Researcher: An aspartate on a helix of orotidine 5'-phosphate decarboxylase from Actinomycetota marks this site, with the minibinder's arginines reaching toward it.

The target sequence is: MSGDALTFGDRLVELAGKRGGRLCVGIDPHAALLKAWGLGVDVAGLRTFTQICVEAFKDTAALVKPQVAFYEAFGSQGFAVLEQAIADLRDAGALVVADAKRGDIGSTMAGYAAAWLDDSSPLCSDAVTVSPFLGYHSLDPVLDVAEATGRGVFVLAATSNPEGRQVQDTLNPRGVSTSQMMVDCAADSNASHGEQGSVGNVGVVVGATLDNPPALDRLNGPILMPGVGAQGGSARDVARIAGDCAHLVFPNISRGILKHGPDVEALRTAVAQAAGDFPVA

The starting binder is: SDDEREDRERRRLYRRLMRELREAIEIRDEQEFRRRARGIASRIFKGAQRYPRARAIFEEAKNAIIEILRQETREARLRIFDEALRRIRRLM

Predicted complex (target, then binder):
């Protein structure tokens, strides 16, 4: 990573240029994928799956997103696998976003910030996904650590699943959706970085299949965009939702790449191909 | 020399940032304090990247401001600030 790219946003865009595109590759050890790779649905299978993904993704992808839930399901042994994967990916120069979807208040949220973004933790990642259901400013403890470390936070704003509309499309008395409020709050968090010509540390999650996505033009932060391929989202959908912000959009592709495993070289080829569909301009 | 110039620059930056942090701790409005402290935290991080020979100083300052942000009282924040100043002075 260049020593002069300082924010998570700038570091991510720079690395995407070096690694062939704006791709976030997911490490999603579904039981069905473990079986498809000829592995057991157990800690040993989880470890082997994860090691293959690390080998394939550590130097081919700019952003790698392990899905924390699949590691949690195996308890402490699953977390041990996750800890090693995060360390190996980061040592190889990839940026890692832990898809942990944490959300709490006060000292509890500070605990999550320490776990996912602080150097003292074996789970320390380059970014973490967070839920703002308890209010955007309930996230203040993780936003504080992000600013102090140049690490990222992806706030759930408009998720790809249809059920999300019930909460995320609800309008406040001024007619502003919950999803738009979260994007606007993240934009406010990034404003001082924009004044300095930098991309900020605070990103959002916005799905690729949305009919009425929030406006992203003020955000000045990275955009994690799930729902490409497996949920029906196309590159054209990505471009439509991104608008003028395409340079900040990182489509998240998991199954479309992972289906090529367990062969490491096939996975590496799939990553390069997917990244090339979203070049840095 | 370039080393002496960098030492003067990083000492000037460090002193400015710690002065601003001390002032921020006195801010009564919690959201204004937090916004100001975040700006200082970002600048401390940038200092650590800009002046790698002084990384230890900026890392101590970073750890201090994170801990200050976790406190609920002015007194606790000032105690952490004073302890950090003493540790950093030994590094300079």
């Amino acid at each position: 990573m260049s020593g002069d790219a300082l924010t998570f946003g700038d570091r991510l865009v720079e690395l995407a240029g070096k690694r062939g595109g704006r791709l976030c590759v997911g490490i999603d050890p579904h039981a069905a994928l473990l079986k498809a790779w000829g592995l057991g649905v157990d800690v040993a299978g989880l470890r082997t799956f994860t090691q293959i993904c690390v080998e394939a993704f550590k130097d081919t992808a700019a952003l790698v997103k392990p899905q924390v839930a699949f590691y949690e399901a195996f308890g402490s042994q699953g977390f041990a696998v996750l800890e090693q994967a995060i360390a190996d990916l980061r040592d190889a120069g990839a940026l890692v976003v832990a898809d942990a979807k944490r959300g709490d208040i006060g000292s509890t949220m500070a605990g999550y910030a320490a776990a996912w973004l602080d150097d003292s933790s074996p789970l320390c990642s380059d970014a973490v996904t967070v839920s703002p259901f308890l209010g955007y400013h309930s996230l203040d403890p993780v936003l504080d650590v992000a600013e102090a470390t140049g690490r990222g936070v992806f706030v759930l704003a408009a998720t790809s699943n249809p059920e999300g509309r019930q909460v995320q499309d609800t309008l406040n008395p001024r007619g502003v959706s919950t999803s738009q409020m979260m994007v606007d709050c993240a934009a406010d968090s990034n404003a001082s970085h924009g004044e300095q010509g930098s991309v900020g540390n605070v990103g959002v999650v916005v799905g690729a299949t949305l009919d009425n996505p929030p406006a992203l033009d003020r955000l000045n932060g990275p955009i994690l965009m799930p729902g490409v391929g497996a949920q029906g989202g196309s590159a054209r959908d990505v471009a439509r939702i991104a608008g003028d912000c395409a340079h900040l959009v990182f489509p998240n592709i998991s199954r479309g790449i992972l289906k090529h495993g367990p062969d490491v070289e096939a996975l590496r080829t799939a990553v390069a191909q997917a990244a090339g569909d979203f070049p840095v301009a | 020399s370039d080393d002496e110039r960098e030492d003067r620059e990083r000492r000037r930056l460090y002193r400015r940032l710690m002065r601003e942090l001390r002032e921020a701790i006195e801010i009564r409005d919690e959201q204004e304090f937090r916004r100001r402290a975040r700006g200082i935290a970002s600048r401390i991080f940038k200092g650590a990247q800009r002046y790698p020979r002084a990384r230890a100083i900026f890392e101590e300052a970073k750890n201090a401001i994170i801990e200050i942000l976790r406190q609920e009282t002015r007194e606790a924040r000032l105690r952490i600030f004073d302890e950090a100043l003493r540790r950093i002075r030994r590094l300079m």

Modeller: Every structure and binding effect here is predicted, and none is measured. That aspartate is the target's Asp144. Binder helix 2 runs past it and Ala148 to the target's loop residues Leu6 and Gly150, while helix 3 also reaches the target's Asp119. Each mutant is compared with the baseline, the best design so far.

Researcher: Tell me what Ala41 to Lys, in binder helix 2, does to affinity.

Modeller: It lowers predicted affinity sharply. Ala41 rests against the target's Ala148, and with lysine no reliable binding arrangement emerges. A long, charged side chain probably lacks room there.

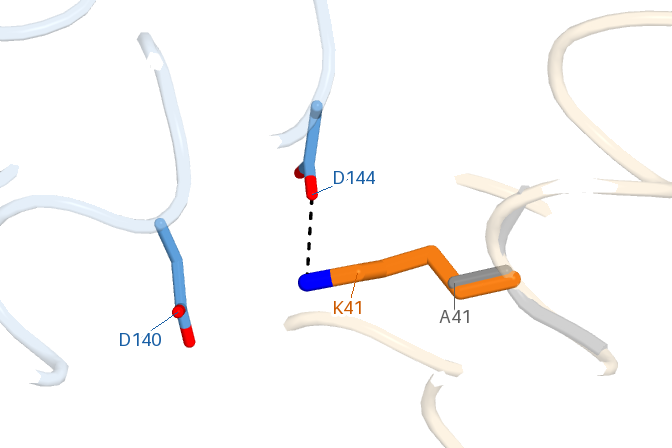
Ala41 to Lys, with the old binder overlaid on the new pose, shows the old side chain in gray, the new in orange, and target Asp140 and Asp144 in blue. Only one of the repeated predictions is pictured each time, with dashes for its possible hydrogen bonds; the description keeps to bonds found in a majority of the models.

Researcher: I'm deciding whether to order Phe45 to Ile, on the same helix. Does it bind better or worse?

Modeller: Far worse, by prediction. Phe45 covers the target's Leu6, Ala148, Thr149 and Gly150, whereas the mutant's placement is uncertain. A shorter, branched group may be unable to span that patch.

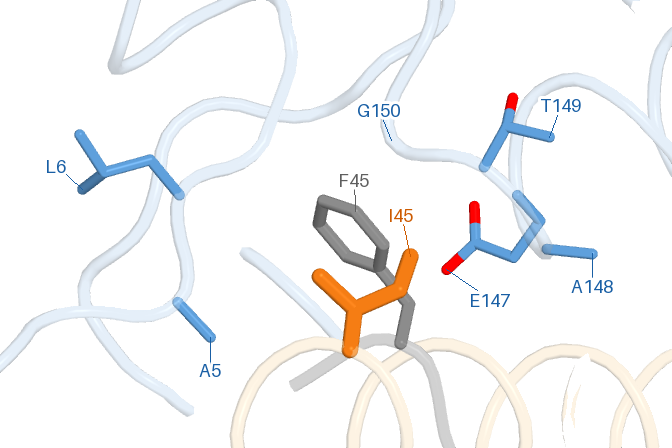
Phe45 to Ile is shown with target Leu6 and Glu147 through Gly150.

Researcher: Is Phe45 to Gln expected to keep, gain or lose binding?

Modeller: It is expected to lose binding. Glutamine hydrogen-bonds to the target backbone at Leu6 and Thr149, and binder Ser42 picks up target Glu147, but position 45 lets go of Ala148 and Gly150. The polar bonds apparently cannot replace the ring.

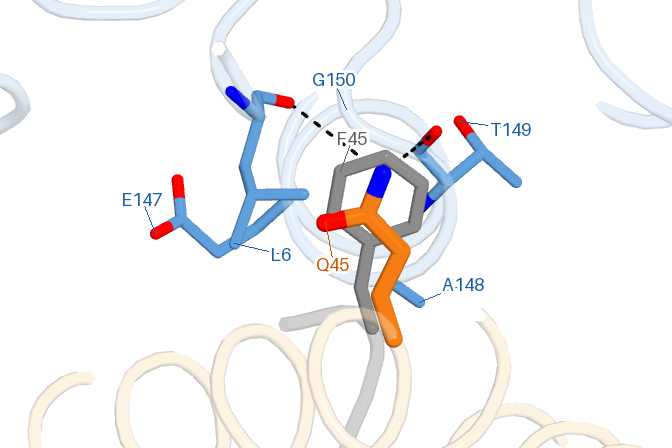
Phe45 to Gln is shown with target Leu6 and Glu147 through Gly150.

Researcher: What does Leu69 to Phe, in helix 3, do to affinity?

Modeller: It raises predicted affinity greatly, and this becomes the baseline. Both side chains lie against the target's Asp144, though the flat ring may fit more snugly. Elsewhere, binder Gln31 now touches and hydrogen-bonds to the target's His137, which may contribute.

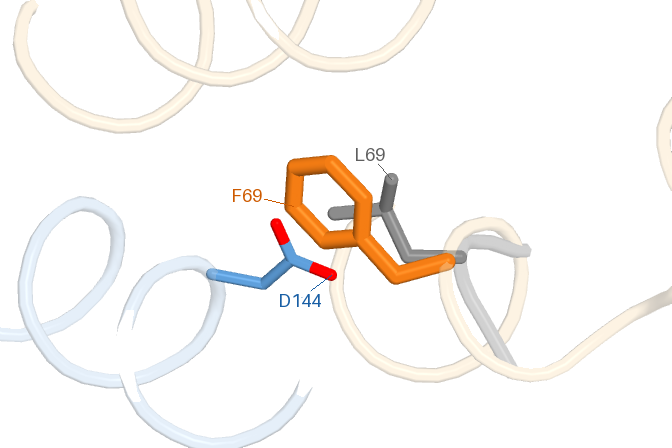
Leu69 to Phe appears beside target Asp144.

Researcher: Would Arg38 to Asn, in helix 2, bind better or worse than that baseline?

Modeller: Far worse; modelled binding drops. Arg38 forms salt bridges with the target's Asp140 and Asp144, hydrogen-bonds to the Asp140 backbone, and lies along Leu143, Asp144 and Glu147. Asparagine has neither the charge nor the reach, which may be why the mutant finds no convincing position.

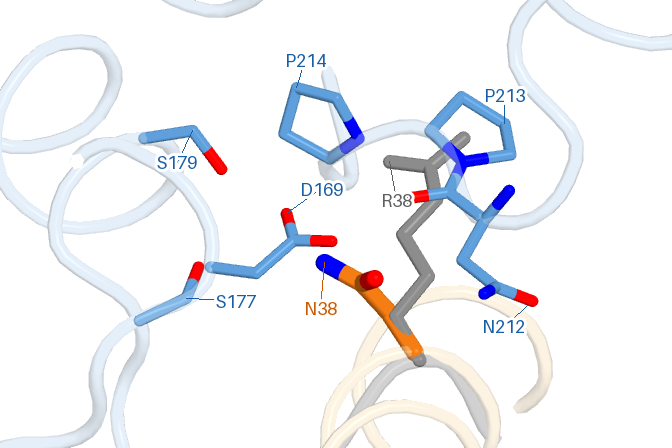
Arg38 to Asn, with the old binder overlaid on the new pose, appears with target Asp169, Ser177, Ser179 and Asn212.

Researcher: Should I expect Phe69 to Trp to keep, gain or lose binding?

Modeller: Expect a large loss. Phenylalanine sits against the target's Asp144, but with tryptophan the complex cannot be modelled reliably. The double ring may be too bulky.

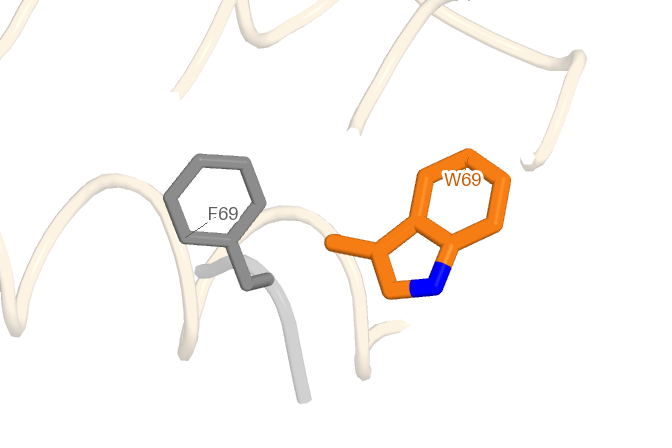
Phe69 to Trp is shown with the old binder overlaid on the new pose and no target residue near enough to draw.

Researcher: Tell me how Lys62 to Val, in helix 3, affects affinity.

Modeller: It lowers predicted affinity. Valine still touches the target's Ala148 but gives up lysine's salt bridge to Asp119. A new bridge from binder Arg70 to target Asp118 seems insufficient compensation.

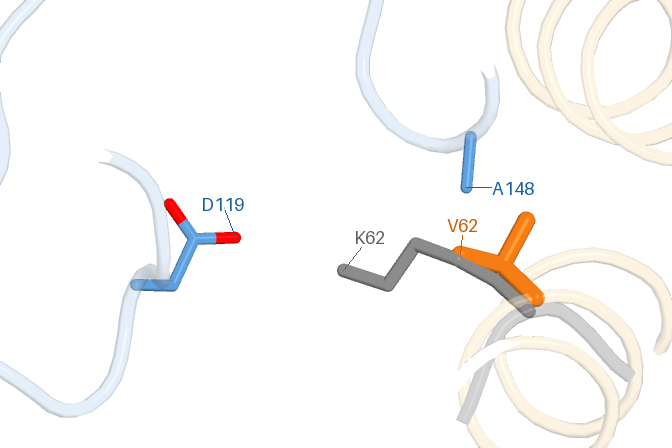
Lys62 to Val appears with target Asp119 and Ala148.

Researcher: I'm considering Phe45 to Val. Better or worse than the baseline?

Modeller: Far worse in computed binding. In this baseline the ring leans on the target's Thr149 and Gly150, while valine leaves the docking uncertain. Like isoleucine, it is hydrophobic but probably too short.

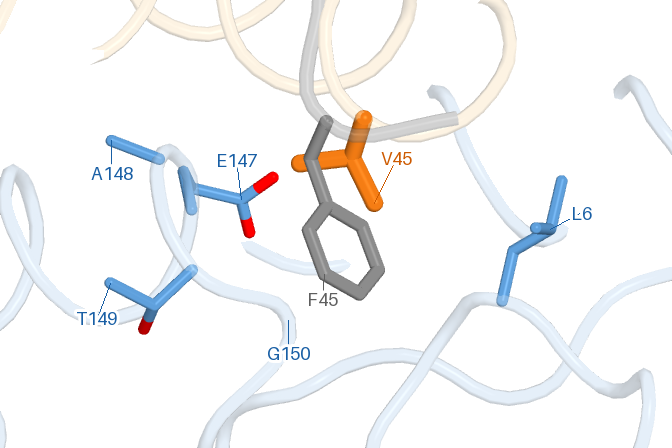
Phe45 to Val is shown with target Leu6 and Glu147 through Gly150.

Researcher: Is Phe69 to Arg likely to keep, gain or lose binding?

Modeller: It is predicted to lose a great deal. Arginine trades the ring's packing against target Asp144 for salt bridges with Asp140 and Asp144, and the binder shifts. Its Gln31 leaves target His137 for Asp188, and its Arg34 moves its packing from Asp140 to His137. Pairing charges here seems to cost a better overall fit.

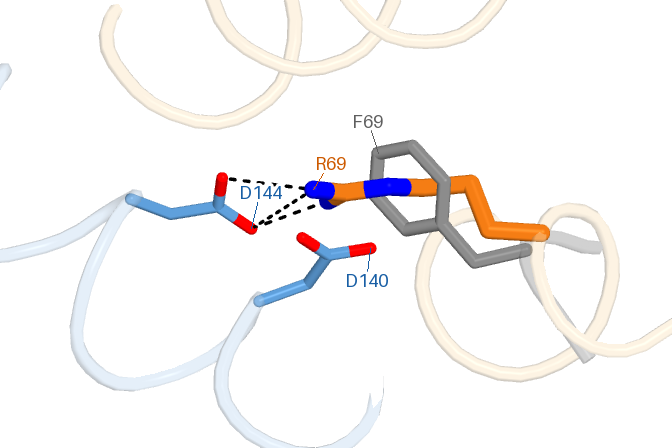
Phe69 to Arg, with the old binder overlaid on the new pose, appears with target Asp140 and Asp144.

Researcher: What happens to affinity with Gly39 to Val, in helix 2?

Modeller: Predicted affinity rises, so Val39 joins Phe69 in the baseline. Glycine has no consistent target contact, and valine only grazes the target's Ser192, which explains little. Replacing a flexible glycine might steady the helix.

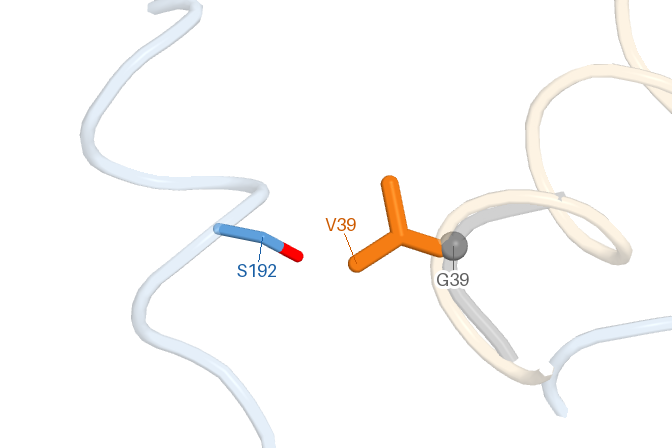
Gly39 to Val appears with target Ser192.

Researcher: Suppose I order Arg38 to Tyr together with Phe45 to Ile. Better or worse?

Modeller: Far worse, the prediction says. The edits remove arginine's bridges to target Asp140 and Asp144 and the ring over the Leu6 patch, leaving no dependable placement. Ile45 is already damaging alone in the starting binder, so tyrosine's share is unknown.

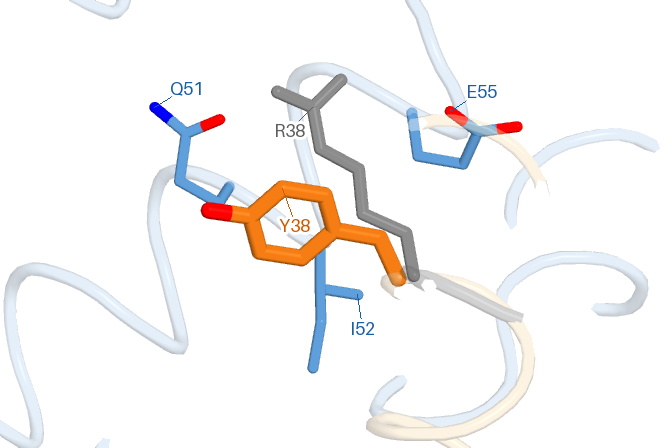
Arg38 to Tyr, with the old binder overlaid on the new pose, appears with target Gln51, Ile52 and Glu55.

Researcher: Does Phe81 to Leu, in helix 4, keep, gain or lose binding?

Modeller: It is expected to keep about the same binding. Neither side chain has a lasting contact with the target, and the baseline retains Phe81.

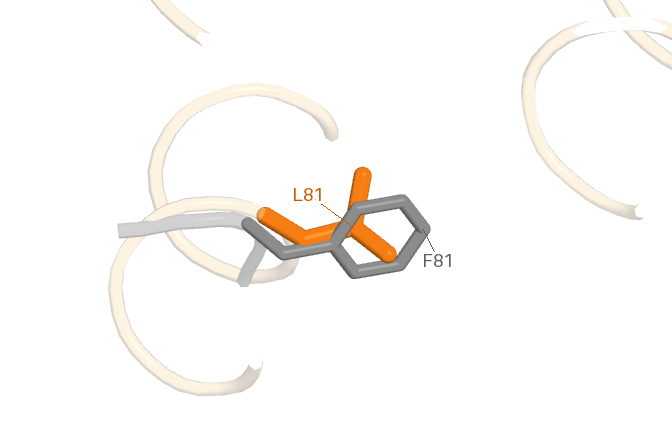
Phe81 to Leu is shown with no target residue near enough to draw.

Researcher: Tell me what Ala41 to Glu plus Lys62 to Ala does to affinity.

Modeller: Together they lower predicted affinity steeply. Both original residues touch the target's Ala148, Lys62 also pairs with its Asp119, and the mutant cannot be placed with any certainty. Crowding at 41 and a more negative binder facing an acidic surface are plausible causes, but the edits cannot be separated.

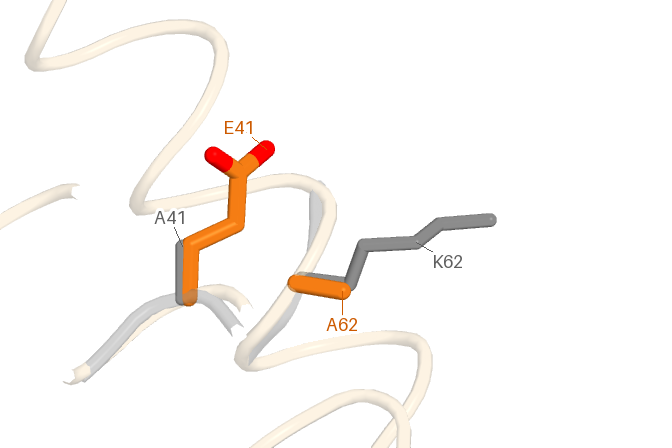
Lys62 to Ala and Ala41 to Glu are shown with the old binder overlaid on the new pose and no target residue near enough to draw.

Researcher: Would Phe45 to Arg with Phe81 to Leu bind better or worse?

Modeller: Far worse, as modelled. Arg45 hydrogen-bonds to the target backbone at Asp4, Ala5 and Leu6, but lacks the ring's packing against Leu6. Binder Lys46 and Gln49 also come off Leu6, and Arg38 stops lying against target Asp144. Position 81 still makes no regular contact.

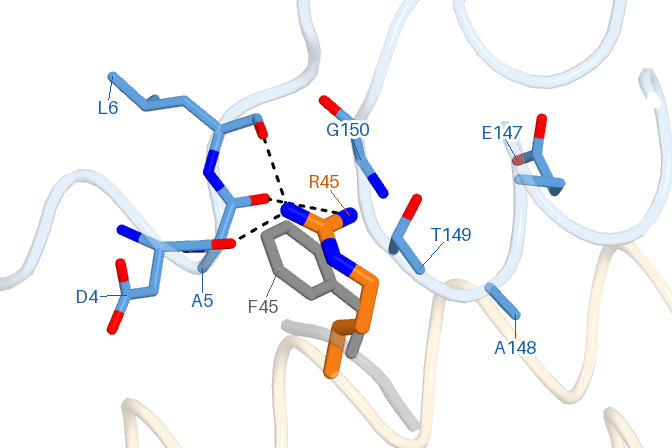
Phe45 to Arg is shown with target Asp4, Ala5, Leu6 and Glu147 through Gly150.

Researcher: And is Phe45 to Arg alone expected to keep, gain or lose binding?

Modeller: It is expected to lose heavily, so this edit needs no help from Leu81. Arginine touches target Thr149 and Gly150 and bonds to the Leu6 backbone, yet the same packing against Leu6 and Asp144 disappears. A flexible, charged chain seems a poor substitute for a ring.

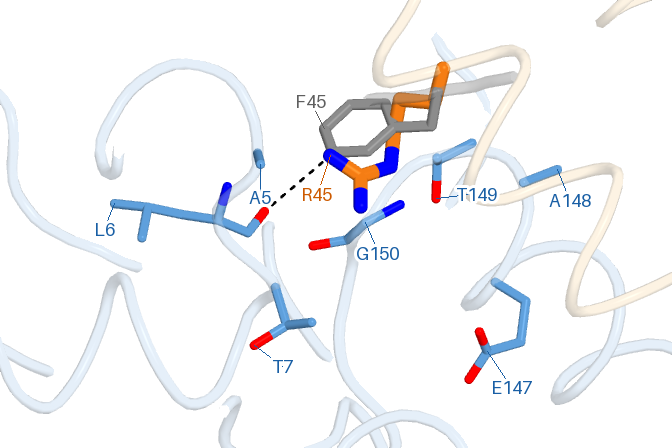
Phe45 to Arg is shown with target Ala5, Leu6, Thr7 and Glu147 through Gly150.

Researcher: What does Arg10 to Phe, in helix 1, combined with Phe45 to Tyr do to affinity?

Modeller: The pair raises predicted affinity, and both edits enter the baseline. Tyrosine keeps a ring against target Leu6, Thr149 and Gly150, gives up Ala148, and adds a hydrogen bond to the Leu6 backbone. Position 10 has no persistent target contact before or after. Tyrosine offers the more visible explanation, but neither edit is isolated, so the credit stays with the pair.

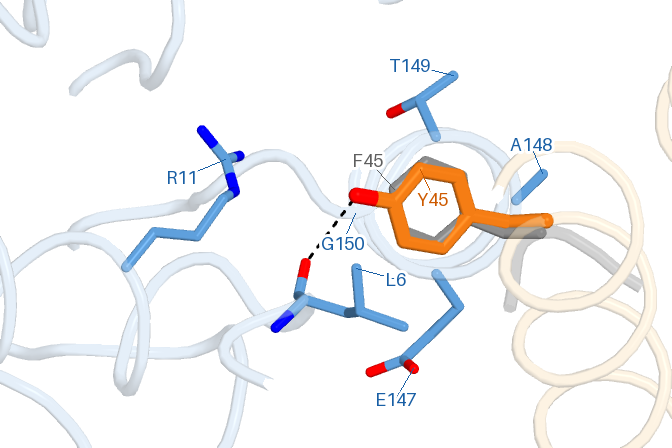
Phe45 to Tyr is shown with target Leu6, Arg11 and Glu147 through Gly150.

Researcher: Which design is best overall?

Modeller: The one carrying Arg10 to Phe, Gly39 to Val, Phe45 to Tyr and Leu69 to Phe. It is predicted to bind far better than the start, with a confidently modelled interface.

Its sequence is: SDDEREDREFRRLYRRLMRELREAIEIRDEQEFRRRARVIASRIYKGAQRYPRARAIFEEAKNAIIEIFRQETREARLRIFDEALRRIRRLM

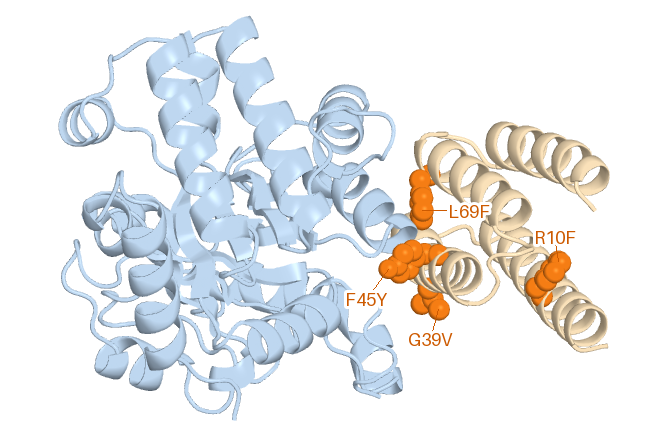
The whole final complex shows the target in pale blue, the binder in pale orange, and side chains that differ from the start as orange spheres.

Researcher: What does this target want from a binder?

Modeller: The predictions favor long, positive side chains facing its aspartates: binder Arg34 and Arg38 at Asp140 and Asp144, and Lys62 at Asp119. Binder Gln31 adds hydrogen bonds to target His137 and Asp140. They favor a small Ala41 against the target's Ala148, which binder Ile66 also covers, and a phenylalanine at 69 against Asp144. Position 45 does best with an aromatic ring across target Leu6, Thr149 and Gly150, with binder Lys46 and Gln49 also meeting Leu6. Valine is preferred to glycine at 39.

The predictions argue against long or charged residues at 41, short neutral ones at 38 or 62, branched aliphatic or flexible polar ones at 45, and tryptophan or arginine at 69. At 45 and 69, they favor keeping a well-fitted ring over trading it for extra hydrogen bonds or salt bridges.